Editing a minibinder against a PD-(D/E)XK nuclease family protein

The target was a PD-(D/E)XK nuclease family protein from Pseudomonadota.

Target sequence: MLSMLSNSEPRGLPGTSIYRVERQRAAEGRPLDVIIVQANDSLGESAVLEIQVKRGITFSPGDPVFRKVVYQIAEASPRNDFRTTRYELAIATARTSRKIDGAFQDVLTWARQLGNATTFTARIHRPGSANDDMHMFVETFRTHLHEAGVPNNDEAVWQLQRRLQILVFDVTALGSASEALDKG

Starting binder sequence: DDDLDYVFENEEEKERFKAILRKFQDKIGIAGFGKKGGNTIFEFKFNENVSEEEVREFLRDLIAFFLSILPV

Structure prediction before any mutation:
């Protein structure tokens, strides 16, 4: 099965009404490339997908790239448009691993599937339910939110993880395929 | 002056971006682009006949392209 392709398809965008894609490319500073996709659904509701492009993110407790991403999520979280509209955050990466494809995706899936923070937190902490990598991912995320000034509570963790996506690309294969089609 | 030369660092990058656009022919095109405050902004026009699957494929290719040209 093409699971890598399913992990590379953004969600939270309403069909075919995309009208703007922004790429932010900082000048000579260390650029954090951000792609902002804006769309409207058939009911006129706005949706935003903010895609942060991180080639080598590991999501480990010591990963400064992951820390910076969580700080950016924390900064976005009090904004009215973030709180009241379809606003999703994605991390697009060229890195894959068993932890990323399994444990971390499972946490994000649970955050989206479970309807409140109490249920999500109970599932994470129930004996035999989540593995050590899942616990570490949630705790690292919580720690970085707290460092950024977000109150350390289960509601904040759940609300922000349910709006987070990890998109995994094999950029060598995908980029090459696109170029091959252009040579015509 | 809608030339893409000032957006991309080299001809290879420009041609790869144009390859993505040509793959989708008349269904997806550039409606505008430019720079503002160090940002590069692309606006796309989508034909009403474009499918949701085609939009997702376009975004996947575009994101993969931007990933491939990142500095290390």
């Amino acid at each position: 099965m093409l699971s890598m392709l399913s992990n590379s398809e953004p969600r939270g965008l309403p069909g075919t009404s995309i009208y703007r894609v922004e790429r932010q490319r900082a000048a000579e500073g260390r650029p954090l490339d951000v792609i902002i996709v804006q769309a409207n659904d058939s009911l006129g509701e706005s949706a935003v997908l903010e895609i942060q492009v991180k080639r080598g993110i590991t999501f480990s407790p010591g990963d400064p790239v992951f820390r910076k991403v969580v700080y950016q999520i924390a900064e976005a979280s009090p904004r009215n448009d973030f709180r009241t509209t379809r606003y999703e955050l994605a991390i697009a990466t060229a890195r894959t691993s068993r932890k990323i494809d399994g444990a971390f995706q499972d946490v994000l899936t649970w955050a989206r599937q479970l309807g409140n923070a109490t249920t999500f937190t109970a599932r994470i902490h129930r004996p035999g339910s989540a593995n050590d990598d899942m616990h570490m991912f949630v705790e690292t995320f919580r720690t970085h939110l707290h460092e950024a000034g977000v109150p350390n509570n289960d509601e904040a963790v759940w609300q922000l993880q349910r709006r987070l996506q990890i998109l995994v690309f094999d950029v060598t294969a995908l980029g090459s395929a696109s170029e091959a089609l252009d040579k015509g | 002056d809608d030339d893409l030369d000032y957006v991309f660092e080299n001809e290879e990058e420009k041609e790869r971006f144009k390859a993505i656009l040509r793959k989708f022919q008349d269904k997806i095109g550039i409606a505008g682009f430019g720079k503002k405050g160090g940002n590069t902004i692309f606006e796309f026009k989508f034909n009403e006949n474009v499918s949701e699957e085609e939009v997702r494929e376009f975004l996947r290719d575009l994101i993969a392209f931007f990933l491939s040209i990142l500095p290390v």

All structures and outcomes here came from computation, and none was measured in an experiment.

Round one made the binder edits Lys18→Tyr + Ala64→Thr. Lys18, in helix 2, had no lasting target contact, while Ala64, in helix 3, rested on target Leu174. Predicted binding was essentially unchanged, so the starting design remained the parent sequence, the best so far. The binder shifted, and Thr64 met target Val171 instead, apparently an even trade.

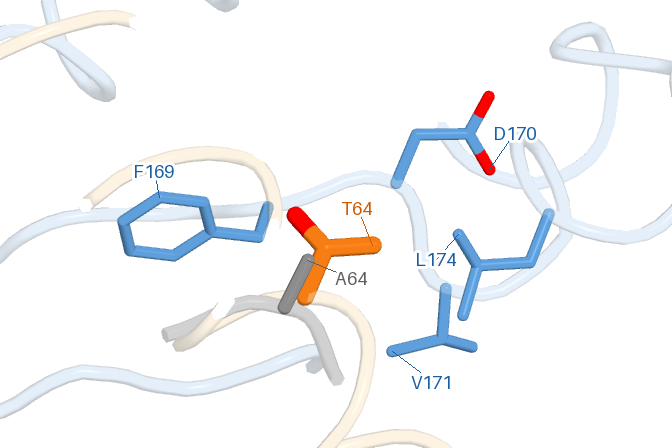
Ala64→Thr near target Val171 and Leu174, with the old side chain gray, the new one orange and target residues blue. Dashes in these pictures mark polar contacts in a single prediction; the discussion ignores those that don't recur across predictions.

Round two tried Asn39→Arg in strand 2, where the asparagine hydrogen-bonded to target Gln24. With arginine in place, modelled binding was about the same. Arg39 formed a salt bridge with target Glu22, perhaps only making up for the lost hydrogen bond.

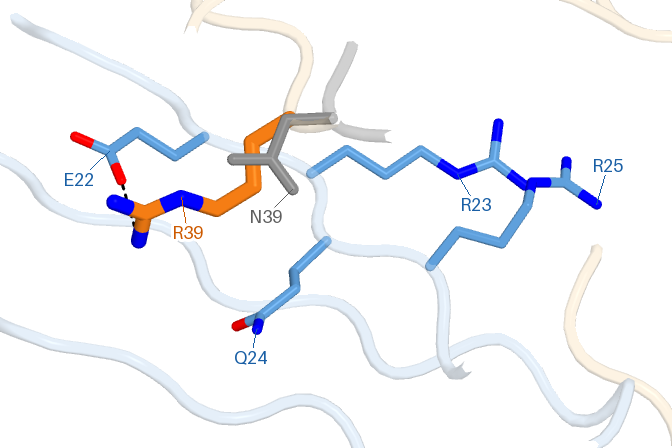
Asn39→Arg beside target Glu22, Arg23 and Gln24.

Round three combined Asn39→Tyr + Ser51→Asn, replacing that same asparagine and a loop serine that grazed target Thr16. The computed verdict was no real change. Tyr39 lay against target Gln24 without a hydrogen bond, suggesting that this bond was dispensable.

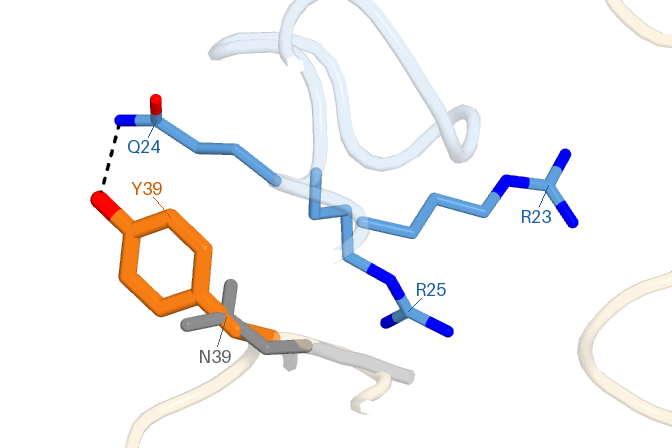
Asn39→Tyr beside target Arg23, Gln24 and Arg25.

Round four introduced Leu67→Pro + Ile69→Leu in helix 3. Leu67 sat among target Val53, Ala92, Thr93, Phe169 and Val171, while Ile69 brushed target Arg23. Predicted binding decreased. No reliable pose emerged; proline may have distorted the helix, though its effect was not isolated.

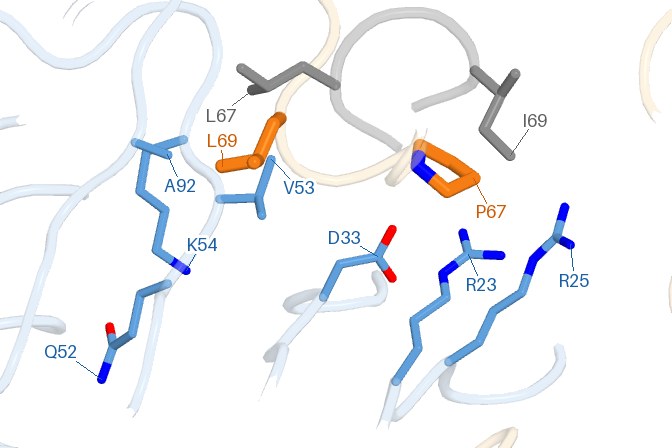
Leu67→Pro + Ile69→Leu laid onto the earlier pose, near target Arg23, Val53 and Ala92.

Round five made Ala19→Gly, at a helix 2 position with no persistent target contact. With glycine there, expected binding roughly matched that of the parent sequence. The pose moved and binder Asn39 reached target Glu22, but position 19 still found no partner, probably explaining the indifference.

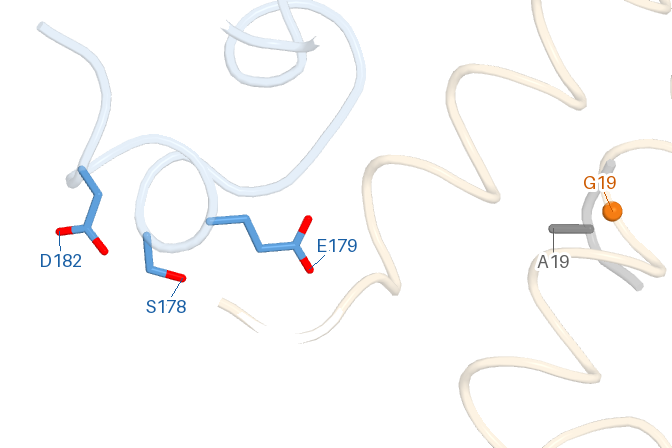
Ala19→Gly with target Ser178, Glu179 and Asp182.

Round six tested Asp61→Asn, where helix 3 just skimmed target Ser178. The predicted verdict was no change. The variant could not be placed with confidence, so its contacts offered no explanation.

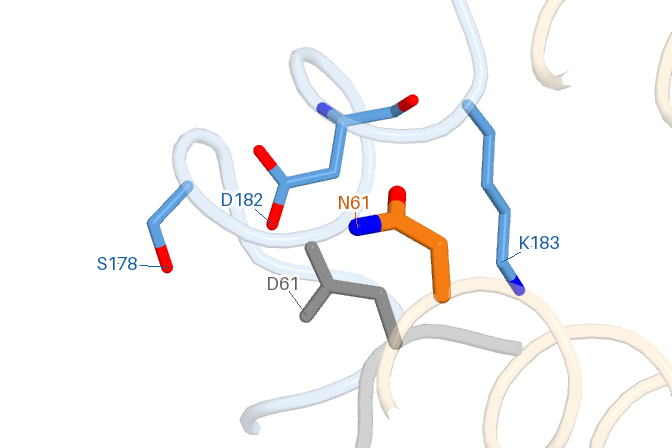
Asp61→Asn with target Ser178, Asp182 and Lys183.

Round seven paired Glu12→Ala + Ser51→Asp. Glu12, in helix 2, had no regular target partner, and Ser51 lightly touched target Thr16. No appreciable change in binding was predicted. The pose was again uncertain, and the starting design remained the parent sequence.

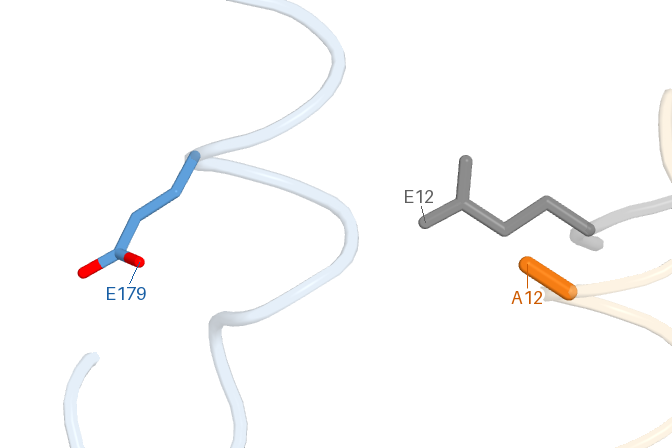
Glu12→Ala with target Glu179.

Round eight brought Leu67→Val + Leu70→Ser. Leu67 occupied the largely nonpolar patch around target Val53 and Phe169, and Leu70, in the following loop, lay against target Asp33 and Val53. With both edits in place, predicted binding was far stronger, and this became the parent sequence. Val67 kept the patch, while Ser70 hydrogen-bonded to target Asp33. The binder shifted, gaining backbone hydrogen bonds from its Phe46 to target Ser17 and its Val72 to target Lys54, though its Glu43 lost a salt bridge to target Arg20. A hydroxyl plausibly suited the aspartate better than leucine did, but neither edit was tested alone.

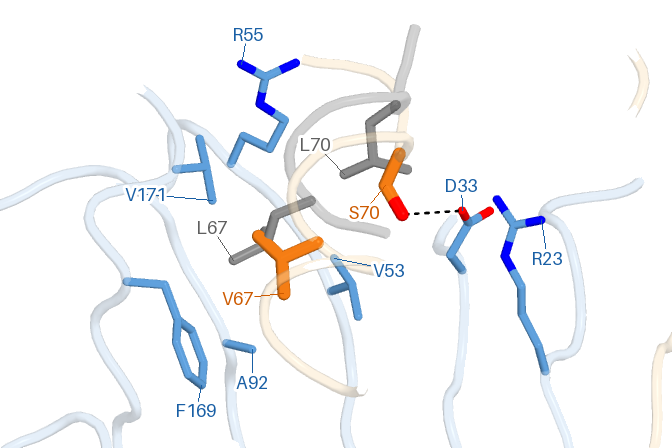
Leu67→Val + Leu70→Ser among target Asp33, Val53, Phe169 and Val171.

Round nine tried Leu62→Phe, where helix 3 leaned on target Val21. The computed verdict was impaired binding. Phe62 still touched that valine, but binder Glu9 lost its salt bridge to target Arg25. The ring may have been too bulky.

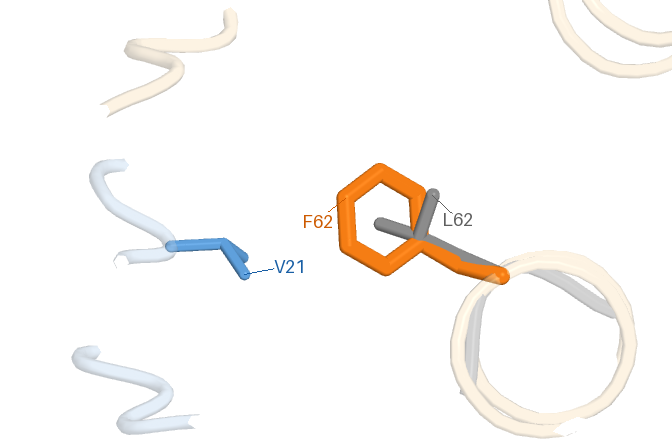
Leu62→Phe beside target Val21.

Round ten made Glu52→Ala + Val55→Met in helix 3, where the old residues touched target Gly15 and Tyr19, respectively. The predicted change in binding was negligible. Ala52 lost contact while Met55 reached target Gly15 and Thr16, so loss and gain may have cancelled.

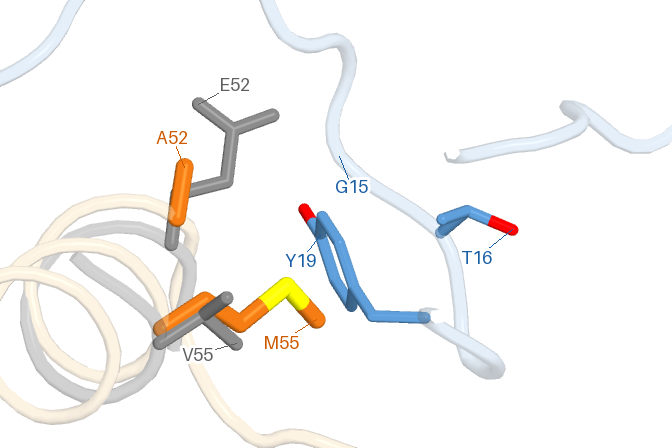
Glu52→Ala + Val55→Met near target Gly15, Thr16 and Tyr19.

Round eleven combined Glu9→Ile + Phe42→Val. The binder's loop residue Glu9 formed a salt bridge with target Arg25, and Phe42, in strand 2, paired backbones with target Val21. With these edits, modelled binding was far weaker. Val42 kept the pairing, but the salt bridge vanished and binder Val67 left target Phe169. Losing either the charge or the ring could have been responsible.

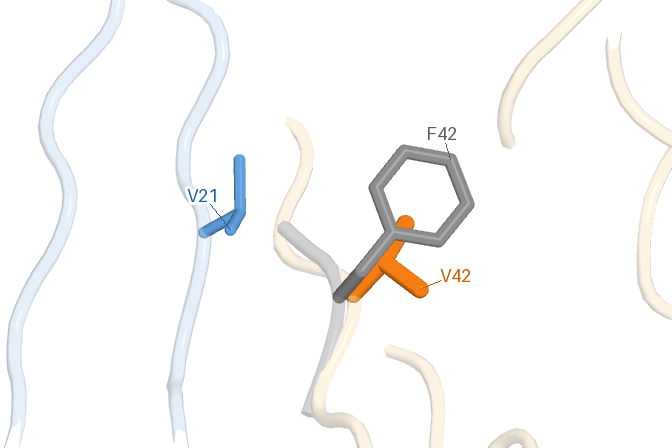
Phe42→Val beside target Val21.

Round twelve introduced Glu43→Trp + Leu59→Ala. Glu43, in strand 2, touched target Ile18, and Leu59, in helix 3, touched target Tyr19. The predicted verdict was severe impairment. There was no dependable pose, leaving added bulk on the strand and lost hydrophobic contact as possible causes.

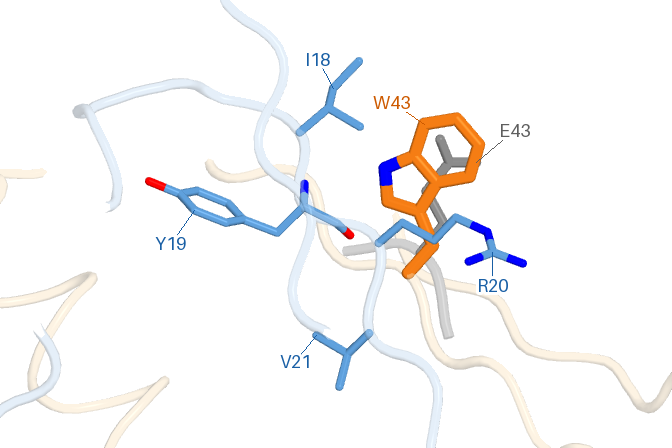
Glu43→Trp laid onto the earlier pose, near target Ile18, Tyr19 and Arg20.

Round thirteen tested Phe44→Val + Pro71→Val. Phe44, in strand 2, paired backbones with target Tyr19 and covered Val21; Pro71, in the tail, grazed target Asp33, Lys54 and Arg55. Computed binding decreased. Val44 kept the pairing but no longer reached target Val21, and Val71 met target Arg30. Either a shorter side chain or a looser tail might account for the loss.

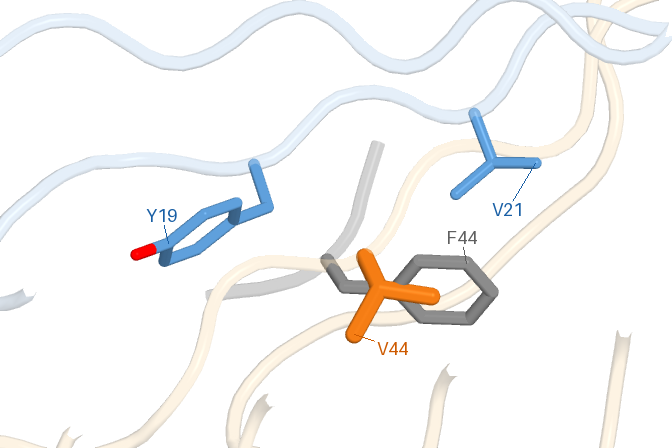
Phe44→Val beside target Tyr19 and Val21.

Round fourteen made Glu43→Thr alone, replacing the glutamate next to target Ile18. With threonine there, predicted binding was weaker than for the parent sequence. Thr43 touched target Arg20, while the binder's tail lost hydrogen bonds to target Asp33 and Lys54, suggesting an effect that spread beyond the strand.

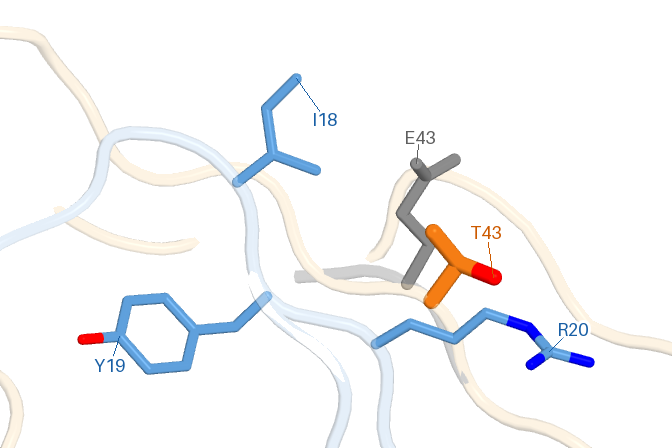
Glu43→Thr near target Ile18, Tyr19 and Arg20.

Round fifteen paired Phe42→Lys + Lys45→Asn in strand 2. Phe42 bonded to the backbone of target Val21, and Lys45 skimmed target Ser17 and Ile18. The modelled verdict was impairment. Both new residues kept those contacts, but the binder shifted and its Thr40 lost a backbone bond to target Arg23, hinting at a loosened strand pairing.

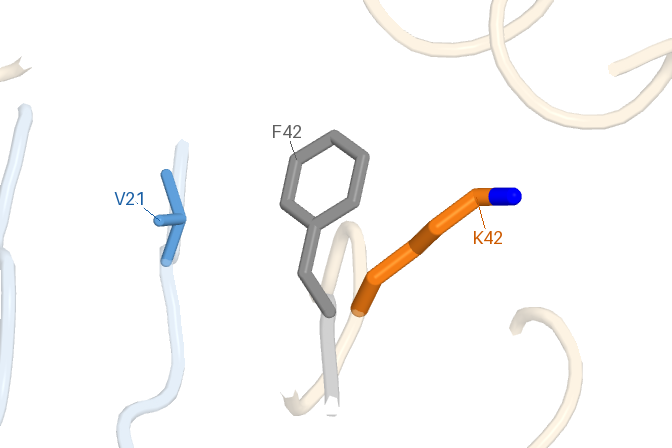
Phe42→Lys beside target Val21.

Round sixteen tried Leu59→Arg, replacing the leucine against target Tyr19. The prediction was a large decrease in binding. No trustworthy pose resulted, but a charge probably fitted poorly in this nonpolar spot. A need for leucine's hydrophobic bulk would also fit round twelve.

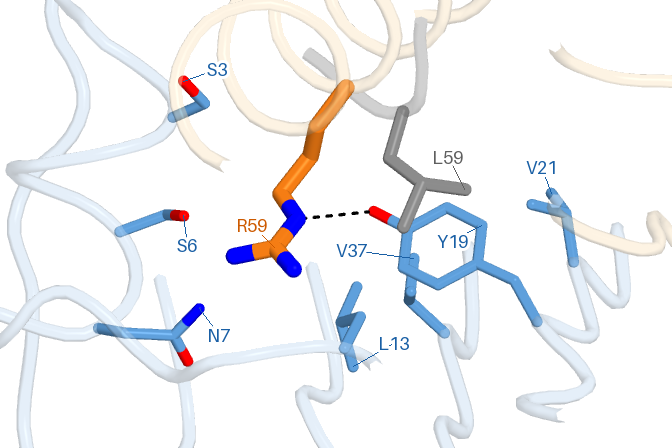
Leu59→Arg laid onto the earlier pose, near target Leu13, Tyr19, Val21 and Val37.

Round seventeen brought Val55→Gln + Val72→Asn. Val55 rested on target Tyr19, and the terminal Val72 made a backbone hydrogen bond to target Lys54. With both in place, expected binding was stronger, and the edits joined the parent sequence. In a shifted pose, Gln55 hydrogen-bonded to target Ser17, Asn72 made only glancing contacts, and binder Glu43 regained its salt bridge to target Arg20. These gains apparently outweighed losses such as binder Phe46's backbone bond, though the two edits' shares were unknown.

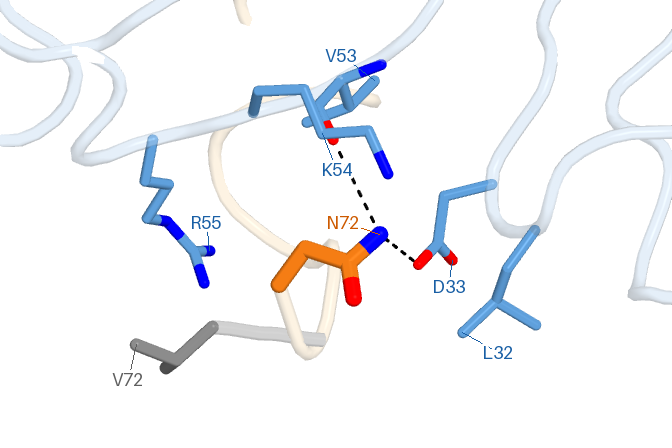
Val72→Asn near target Asp33, Val53, Lys54 and Arg55.

Round eighteen made Arg60→Asp in helix 3, where the arginine formed a salt bridge with the target's Glu9 and touched its Pro10. The predicted verdict was improvement, and the edit was kept. Asp60 paired with target Arg11 and touched Phe169, while binder Phe44 recovered its contact with target Val21. A short acid seemingly fitted this site better than a long base.

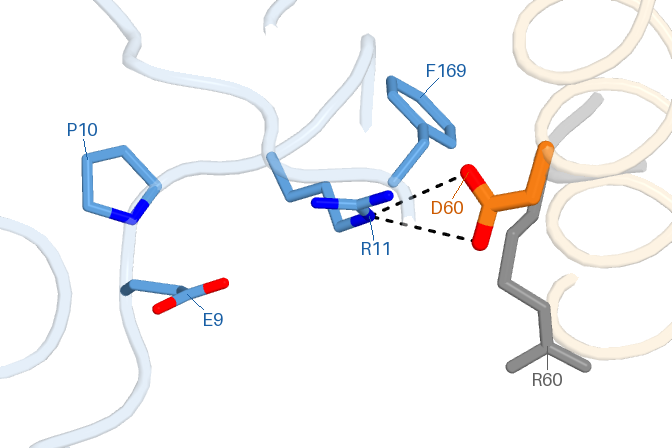
Arg60→Asp near target Glu9, Pro10, Arg11 and Phe169.

That design was the best overall, predicted to bind far better than the start. It carried Val55→Gln + Arg60→Asp + Leu67→Val + Leu70→Ser + Val72→Asn.

Final binder sequence: DDDLDYVFENEEEKERFKAILRKFQDKIGIAGFGKKGGNTIFEFKFNENVSEEEQREFLDDLIAFFVSISPN

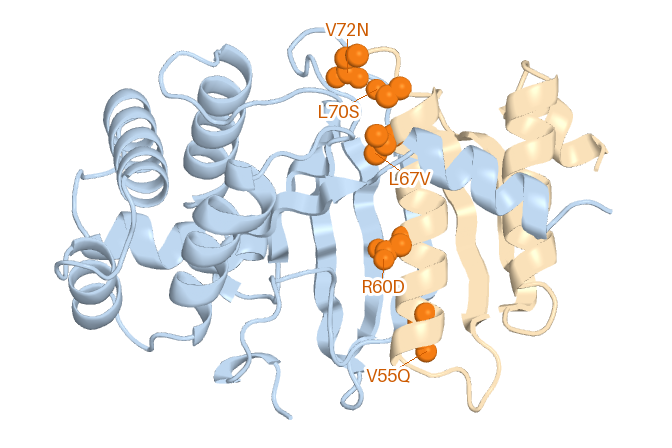
The whole final complex, with the target pale blue, the binder pale orange and side chains that differ from the start as orange spheres.

So what did this target want? The predictions favored a binder strand whose Thr40, Phe42 and Phe44 paired backbones with target Arg23, Val21 and Tyr19, with both rings retained and Glu43 facing target Arg20. Alongside it, they favored a hydrophobic helix face: Leu59 on target Ile18 and Val37, Ile63 on target Ile51 and Phe169, Phe66 on target Ile35, and Val67 on target Val53 and Val171.

Around that core, they favored polar binder residues: Gln55 for target Ser17, Asp60 for target Arg11, Ser70 for target Asp33, and Asn72 for the backbone of target Val53, though only Asp60 was tested alone. They disfavored arginine at binder position 59, phenylalanine at 62 and threonine at 43. Less certainly, because those edits came in pairs, they also argued against proline at 67 and against removing the rings at 42 and 44.